# Side-chain replacements in a nanobody against ribosomal protein bL17

The target was large ribosomal subunit protein bL17 from Orientia tsutsugamushi.

Target sequence: MRHRVSGRKLNRTTSHLLAMLANMSVSLIQHEQINTTLPKAKELRPFVEKLITVAKKGNLNARRYLISKIKNEIAVEKLMTTLAPRYAERHGGYIRILKAGFRYGDMAPMAYIEFVDRNIESKGKEFKALKNDARNAKLIAEQSN

Starting nanobody, numbered sequentially along the chain: ELQLVESGGGLVQAGGSLTVSCAASGRTISDFTMAWSRQAPGKERELVAGIFDDDTTEYADTVKGRFTISRDNAKNTLYLQMNSLKPEDTAMYYCAAIDMYGRSRYPEDTYWGQGTQVTVSG

Here is the predicted structure of the unmutated complex.
């Protein structure tokens, strides 16, 4: 409703939004936290939460759906093998958004968007790589101020 | 289409107070994140204060404790109360509105007013 693309044949605002969300989803899945504008984070949250809900089904149809939406096999693999099991007992609410100030110049409101419980579920032997992501997020937040 | 008009600027003595206003028309500001920025002569524009669509606020360190951002959605107006003014606060003050449902384009559908001058003497 907010955007009606004019002057474009099949290039609708919805199509460009979906492409942006797919690319951002891959980044969020890989890093489990990303910094972006607050409007983009609010658009991304329901999109990625749907991907998790579908991934939790664990079947071939779920895999096909995920590939059709984000077109990245590595991200789909992580969704299905790591993230879906992590949130198996949670019903929605897999993603949180943290306000991160305003971007210099254009005053864009900024945010971190991240998976809930990313550090708790990954604690242990494999957590060292993910722990660096959490540390980097703290550094980015301090840098935004 | 959203339009923003700032007012309330003027000359004030150091230590004084001033309120600047930003009247919005064409759309309601309740769904926007709003901000005040300022630009002093020879300097880059900088954030002064922001108020998110959920009324959470943020302030530049240089104005914390002295300035208060607020809005009145019924009057479709954004305010900046400036207390304990210093000569360093002298600048053109701009109102900004960021569409919270905007696209990924850069900038994120930001609307700007033309500004109101605040001059602090002494």
């Amino acid at each position: 409703m907010r955007h009606r693309v004019s002057g474009r044949k099949l290039n609708r605002t919805t199509s460009h939004l979906l492409a942006m969300l797919a690319n951002m989803s891959v980044s969020l899945i890989q890093h489990e936290q990303i910094n972006t504008t607050l409007p983009k984070a609010k658009e991304l949250r329901p999109f990625v939460e749907k991907l998790i809900t579908v991934a939790k089904k664990g079947n071939l149809n779920a895999r096909r759906y995920l590939i059709s939406k984000i077109k990245n096999e590595i991200a789909v693999e992580k969704l299905m093998t790591t993230l879906a099991p992590r949130y198996a007992e949670r019903h929605g609410g897999y993603i949180r958004i943290l306000k991160a100030g305003f971007r210099y110049g254009d005053m864009a409101p900024m945010a971190y968007i991240e998976f809930v419980d990313r550090n708790i579920e990954s604690k242990g032997k494999e957590f060292k790589a993910l722990k660096n992501d959490a540390r980097n997020a703290k550094l980015i937040a301090e840098q935004s101020n | 289409e959203l339009q923003l008009v700032e007012s309330g600027g003027g000359l004030v003595q150091a230590g004084g107070s001033l309120t600047v206003s930003c009247a919005a028309s064409g759309r309601t500001i309740s769904d926007f994140t709003m901000a005040w920025s300022r630009q002093a002569p020879g300097k880059e524009r900088e954030l002064v204060a922001g108020i998110f669509d959920d009324d959470t606020t943020e302030y530049a360190d240089t104005v914390k404790g002295r300035f208060t951002i607020s809005r009145d959605n019924a009057k479709n107006t954004l305010y900046l109360q400036m207390n304990s003014l210093k000569p360093e606060d002298t600048a053109m003050y701009y109102c900004a509105a960021i569409d919270m449902y905007g696209r990924s384009r850069y900038p994120e559908d930001t609307y700007w007013g033309q500004g109101t001058q605040v001059t602090v003497s002494g």

All structures and binding effects described here were computed, not measured.

## T33A and E108G

The first mutant replaced the binder's Thr33 in CDR1 and Glu108 in CDR3. Neither had assignable contacts, because the starting nanobody could not be placed reliably on the target. The predicted verdict was beneficial, and the mutant became the running best.

A defined pose emerged, with Ala33 against target Pro109 and Gly108 making no lasting contact. The small alanine may have let the proline ring approach more closely, although neither replacement was tested alone.

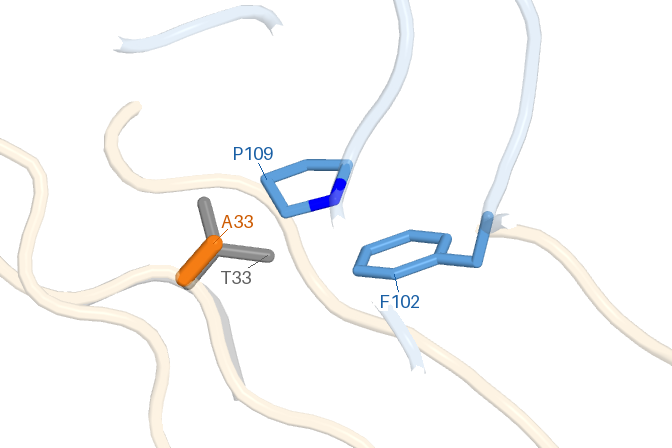
T33A, with the old side chain in gray, the new one in orange, and target Phe102 and Pro109 in blue. Only one of the repeated predictions is pictured each time, with dashes for its possible hydrogen bonds; some don't hold up in repeat predictions, and the text doesn't count them.

## Y101D and G108E

Tyr101 became aspartate, and position 108 reverted to glutamate. Neither outgoing CDR3 residue had touched the target consistently. The mutant was expected to bind more avidly than the running best, and both replacements were carried forward.

Glu108 formed a salt bridge with target Lys40, and binder Arg103 settled against target Leu17. Asp101 lay near target Glu43, a normally repulsive pairing. The new contacts may have outweighed that cost, but each replacement's share remained unknown.

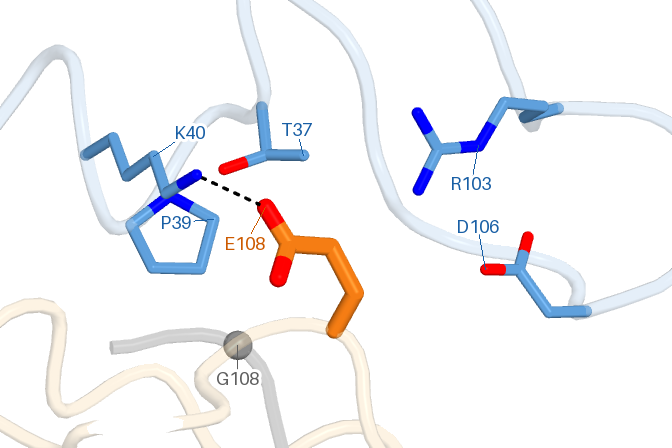
G108E with target Thr37, Pro39, Lys40, Arg103 and Asp106.

## F52P and T110I

Phe52 in CDR2 had touched target Leu38, Lys99, Gly101, Phe102 and Pro109, while Thr110 in CDR3 had rested on target Asp106 and hydrogen-bonded to its backbone. Replacing them with proline and isoleucine greatly loosened the predicted grip, and the mutant was set aside.

No reliable pose remained. Proline cannot cover the surface of a phenyl ring and constrains the backbone, and isoleucine lacks threonine's hydroxyl. Either change could have been responsible.

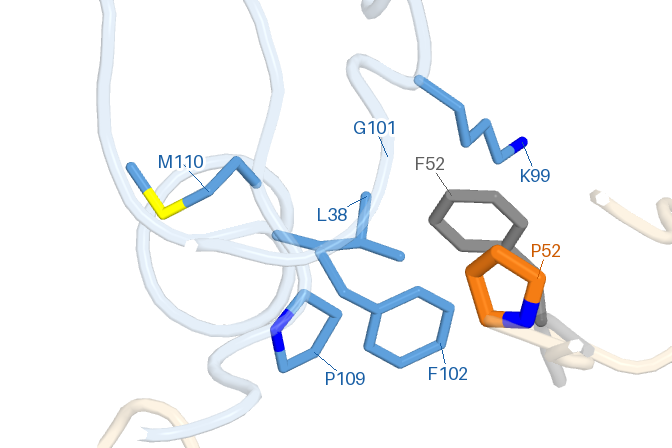
F52P with target Leu38, Lys99, Gly101, Phe102, Pro109 and Met110.

## D109N

Asp109, a CDR3 residue without a steady target partner, became asparagine. In the model this looked like a slightly better binder, and it became the running best.

Asn109 found no partner either. Elsewhere, binder Arg105 came to rest on target His16, while Met100 lost touch with target Lys42. Removing a charge may have adjusted the loop, but no direct contact explained the gain.

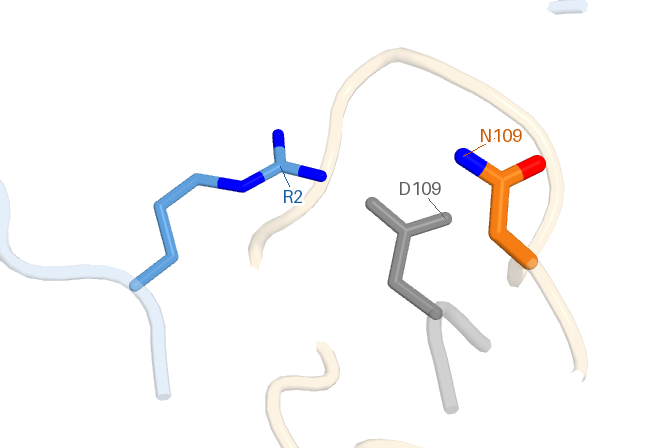
D109N with target Arg2.

## M100V

Valine replaced Met100 in CDR3, which had lain against target Leu38 and Pro39. Predicted binding was looser than that of the running best, so methionine stayed.

Val100 reached only Leu38. Despite some new contacts elsewhere, binder Ala35 and Ala96 parted from target Met107, and Thr56 from target Lys99. The short, branched side chain probably could not span the helical patch as methionine had, altering how the binder sat.

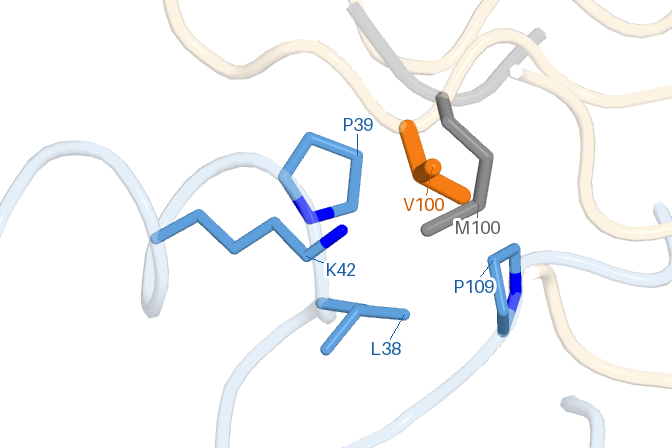
M100V with target Leu38, Pro39, Lys42 and Pro109.

## E58K and M100V

Valine again replaced Met100, the partner of target Leu38 and Pro39. Lysine also replaced Glu58 in CDR2, which had hydrogen-bonded to the backbone of target Gly101. Computed binding was far weaker than that of the running best, and neither replacement was kept.

Lys58 only grazed target Lys99 and Gly101, Val100 again missed Pro39, and contacts with target Met107 and Ala108 were lost. Comparison with M100V alone suggested that lysine added a penalty in this already disturbed interface.

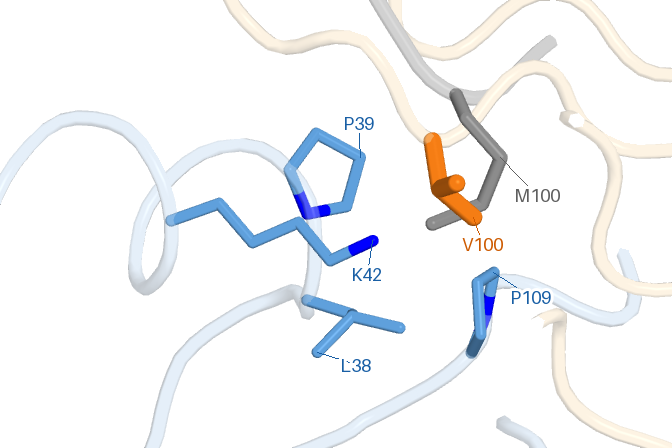
M100V in the double mutant, with target Leu38, Pro39, Lys42 and Pro109.

## I98M and R105Y

In CDR3, Ile98 had touched target Met107, Ala108 and Pro109, while Arg105 had leaned on target His16 near the like-charged Arg12. Their replacement by methionine and tyrosine was predicted to be inconsequential, and the running best stood.

Met98 kept Ala108 and Pro109 but traded Met107 for target Asp106. Tyr105 lay against target Arg8 and hydrogen-bonded to it. Framework Arg45 gained hydrogen bonds to target Tyr104 and Gly105, while binder Arg103 left target Leu17. Gains and losses apparently balanced.

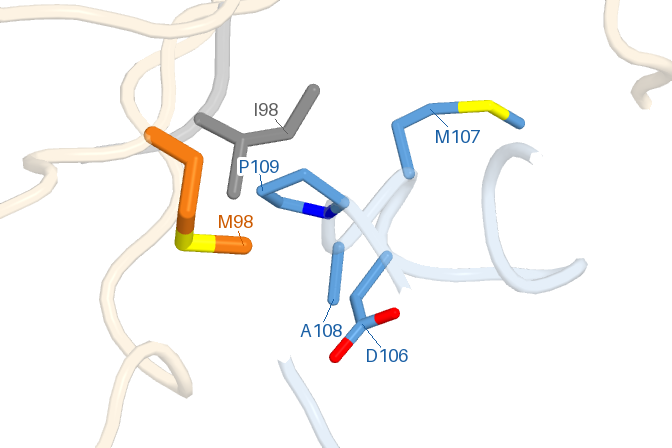
I98M with target Asp106, Met107, Ala108 and Pro109.

## R105D

This replacement reversed the charge of binder Arg105, the neighbor of target His16 and Arg12. The mutant was expected to bind much as the running best did and was not adopted.

Asp105 formed a salt bridge with target Lys40. However, binder Thr110 lost its hydrogen bond to target Asp106, and Ile98 its contact with target Ala108. These losses may have offset the ion pair, which generally brings little when exposed to water.

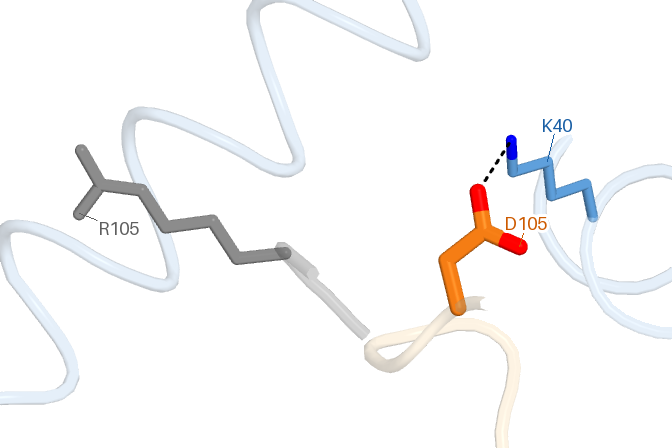
R105D with target Lys40, the old binder laid onto the new pose.

## A35F

Ala35 in CDR1, whose methyl group had met target Met107, became phenylalanine. The modeled grip was thereby greatly loosened, and alanine was retained.

The binder could no longer be placed with confidence. Met107 had nestled among binder Ala35, Leu47, Ala96, Ile98 and Trp112, and a phenyl ring probably filled the space it needed.

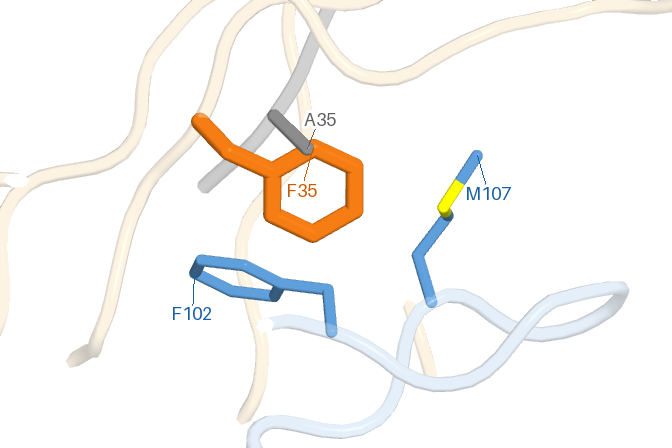
A35F with target Phe102 and Met107.

## E58K and R105N

Lysine replaced Glu58, the hydrogen-bond partner of target Gly101, and asparagine replaced Arg105, beside target His16 and Arg12. In the model, the mutant looked neither better nor worse than the running best, which remained in place.

Lys58 lay against target Phe102, Asn105 just brushed target Pro39, and the backbone of binder Arg45 hydrogen-bonded to target Tyr104. With Met100 intact and Asn105 present, lysine was thus tolerated, suggesting that its cost depended on context.

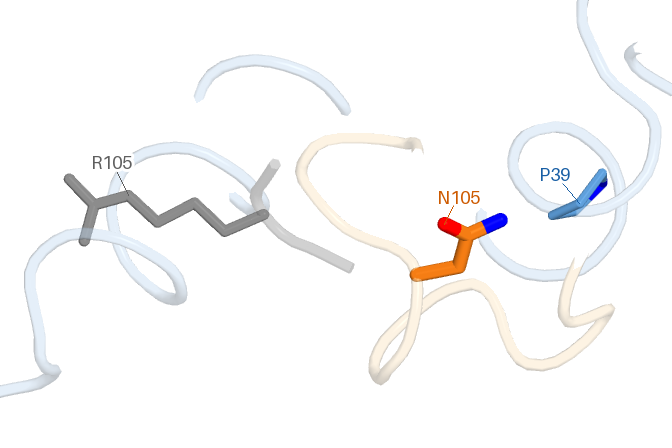
R105N with target Pro39, the old binder laid onto the new pose.

## M34Y and G50W

Met34 in CDR1 and Gly50 in CDR2, each in glancing contact with target Phe102, became tyrosine and tryptophan. Binding was predicted to be far looser than that of the running best, and the pair was discarded.

No dependable pose was found. Tryptophan may have crowded Phe102, or tyrosine may have disturbed the nanobody's core, toward which position 34 usually points. The mutant could not distinguish these possibilities.

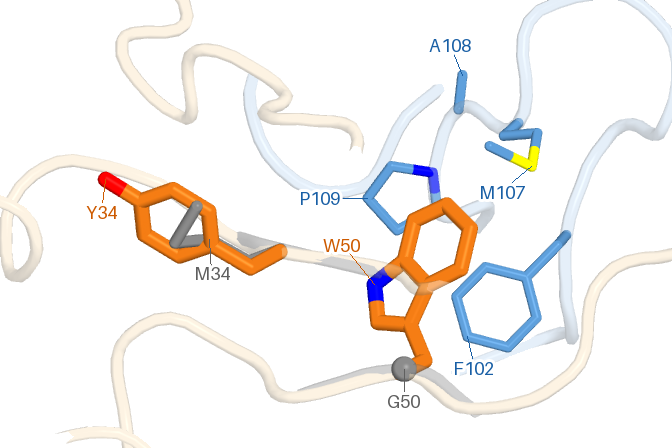
G50W and M34Y with target Phe102, Met107, Ala108 and Pro109, the old binder laid onto the new pose.

## R103I and R105L

Two CDR3 arginines gave way to aliphatic residues. Arg103 had touched target Leu17 and Glu43, and Arg105 target His16. This mutant's computed binding was weaker than that of the running best, so both arginines stayed.

Ile103 kept Leu17 and met target Arg2 and Arg4, but lost Glu43. Leu105 reached target Met20 and Lys40. Binder Asp101 gained a salt bridge with target Arg4, yet Ala96 and Ile98 lost contacts with target Met107 and Ala108, respectively. Removing positive charge near Glu43 was one plausible cause of the decline.

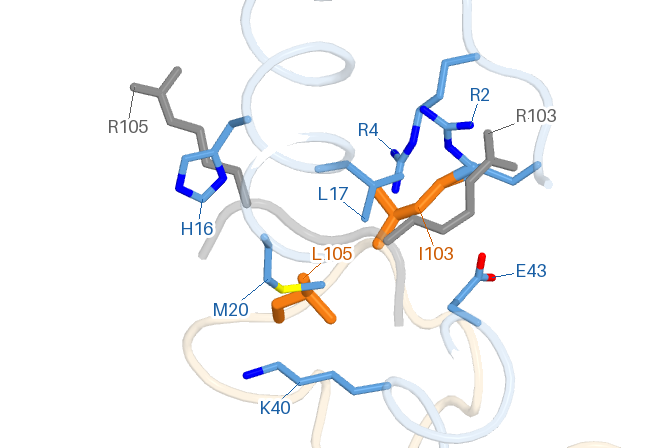
R103I and R105L with target Arg2, Arg4, His16, Leu17, Met20, Lys40 and Glu43.

## E58M

Methionine replaced Glu58, which had accepted a hydrogen bond from the backbone of target Gly101. The predicted verdict was neutral, and glutamate was kept.

Met58 lay across target Gly101 and Phe102, and binder Arg105 gained a hydrogen bond to target His16. Nonpolar contact may have compensated for the lost bond at position 58, which appeared dispensable here.

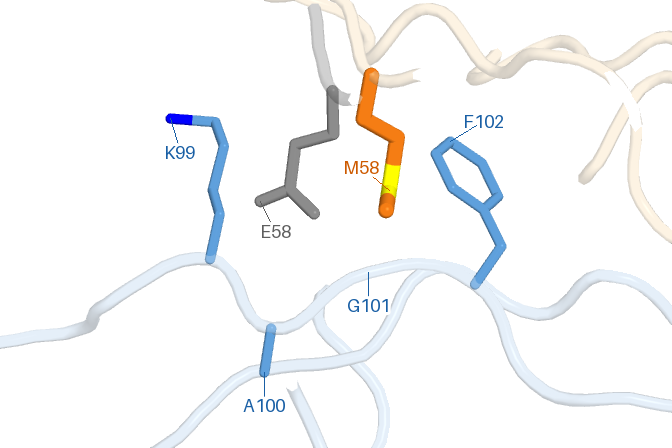
E58M with target Lys99, Ala100, Gly101 and Phe102.

## Y106Q

Tyr106 in CDR3, which had no persistent target contact, became glutamine. The mutant was expected to bind about as avidly as the running best and was not carried forward.

Gln106 was likewise unengaged, which probably explained the tolerance. A new hydrogen bond between binder Arg103 and target Asn11 brought no evident net benefit.

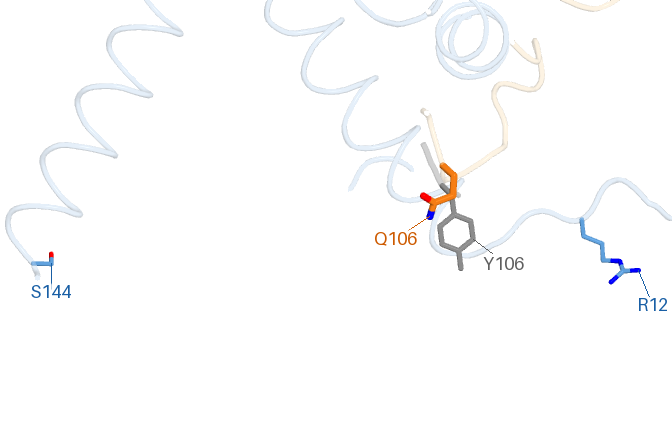
Y106Q with target Arg12 and Ser144.

## R27E and E58N

Arg27 in CDR1, with no regular target partner, became glutamate, while Glu58, bonded to target Gly101, became asparagine. The predicted grip loosened slightly, leaving the running best unchanged.

Glu27 remained unengaged, and Asn58 touched target Phe102 without retaining the backbone bond. Binder Ala96 and Ile98 slipped from target Met107 and Ala108, respectively. That shift may have caused the small loss, but could not be assigned to either replacement.

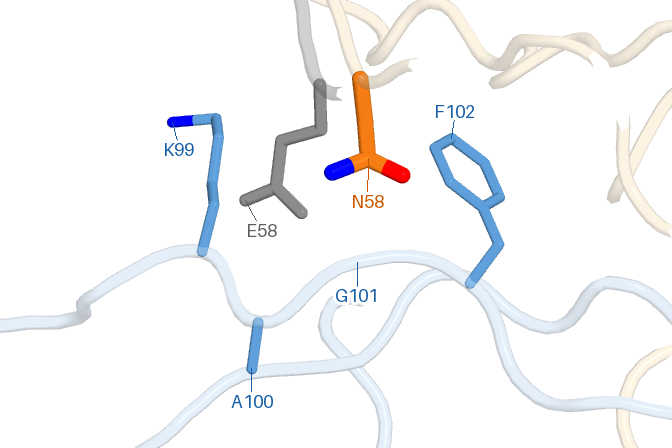
E58N with target Lys99, Ala100, Gly101 and Phe102.

## A33Q and D53W

Glutamine replaced Ala33, which had rested on target Pro109, and tryptophan replaced Asp53 in CDR2, which had formed a salt bridge with target Lys42. The modeled mutant looked like a far worse binder than the running best and was dropped.

Its placement was too uncertain to define contacts. Crowding at Pro109, loss of the salt bridge and the bulk of tryptophan were all possible causes.

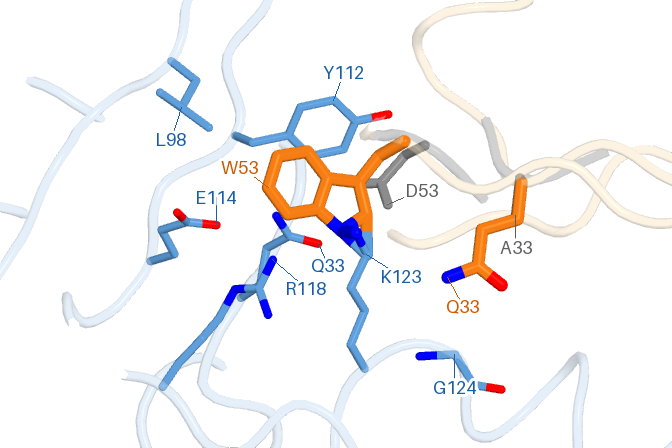
D53W and A33Q with target Gln33, Leu98, Tyr112, Glu114 and Arg118, the old binder laid onto the new pose.

## A33L and D53S

The same partners of target Pro109 and Lys42, Ala33 and Asp53, became leucine and serine. Predicted binding was far looser than that of the running best, and neither replacement was retained.

Again no trustworthy pose emerged. Because serine is small, bulk at position 53 could not explain both results. Both mutants enlarged residue 33 and removed the charge at 53, so either feature, or both, may have mattered.

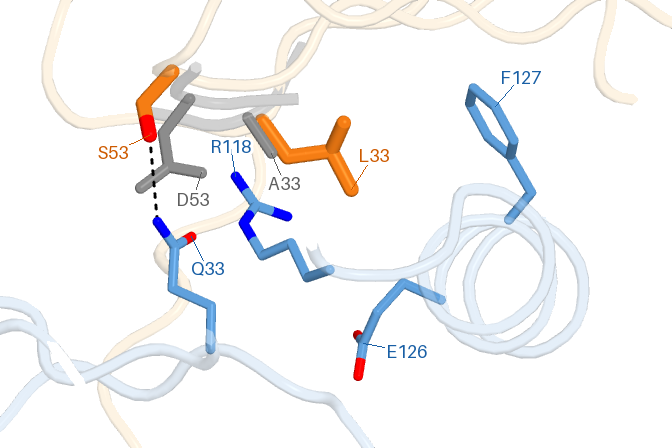
D53S and A33L with target Gln33, Arg118, Glu126 and Phe127, the old binder laid onto the new pose.

## R103N

Asparagine replaced binder Arg103, which had lain against target Leu17 and Glu43. Binding of this mutant was computed to be weaker than that of the running best, and arginine stayed.

Asn103 touched target Thr13 and Leu17 but not Glu43. The decline came even though binder Asp101 no longer sat near that glutamate. Ile103 had also lost Glu43, suggesting that a long, positively charged side chain suited this site.

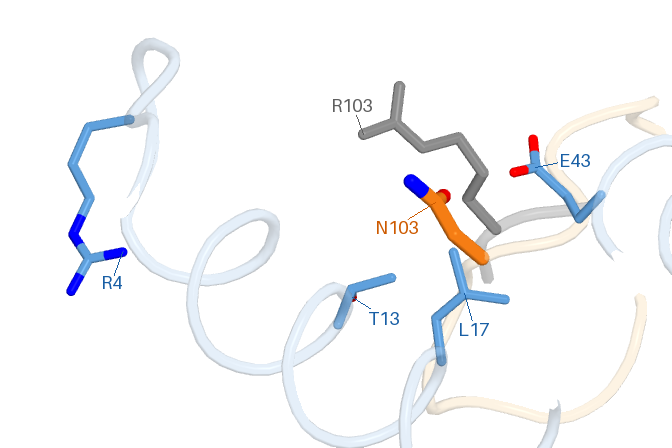
R103N with target Arg4, Thr13, Leu17 and Glu43.

## What the target wants from a binder

The best design overall was the D109N mutant, which also carried T33A and Y101D. It was predicted to bind far better than the starting nanobody, with moderate confidence in the modeled interface.

Final sequence: ELQLVESGGGLVQAGGSLTVSCAASGRTISDFAMAWSRQAPGKERELVAGIFDDDTTEYADTVKGRFTISRDNAKNTLYLQMNSLKPEDTAMYYCAAIDMDGRSRYPENTYWGQGTQVTVSG

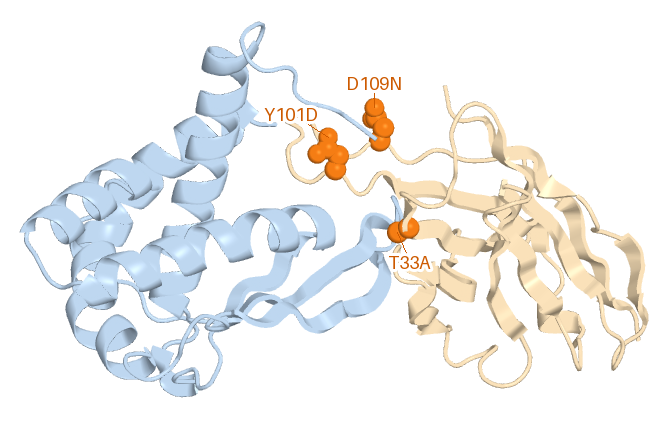
The final complex, with the target in pale blue, the binder in pale orange and the side chains that differ from the start as orange spheres.

The predictions favored a close nonpolar fit around the target's strand residues Phe102, Met107 and Pro109. On the binder, this meant small side chains at 33 and 35, an aromatic ring at 52, and support from Leu47, Ala96, Ile98 and Trp112. A long, flexible side chain at 100 covered target Leu38 and Pro39.

Around this center, the favored design paired Asp53 and Asp54 with target Lys42 and Lys99, bonded Thr110 to the backbone of target Asp106, and extended Arg103 toward target Leu17 and Glu43. Of these binder residues, only Arg103 was replaced alone. Neutral asparagine was slightly preferred to aspartate at 109. Positions 105 and 106 tolerated change, as did 58 in some settings, without any predicted gain.

The predictions argued against bulk at 35, valine at 100 and asparagine at 103. Paired replacements also cautioned against enlarging 33, 34 or 50, and against giving up the ring at 52, the carboxylate at 53 or the hydroxyl at 110. Overall, they favored preserving the snug central fit over adding contacts at its rim.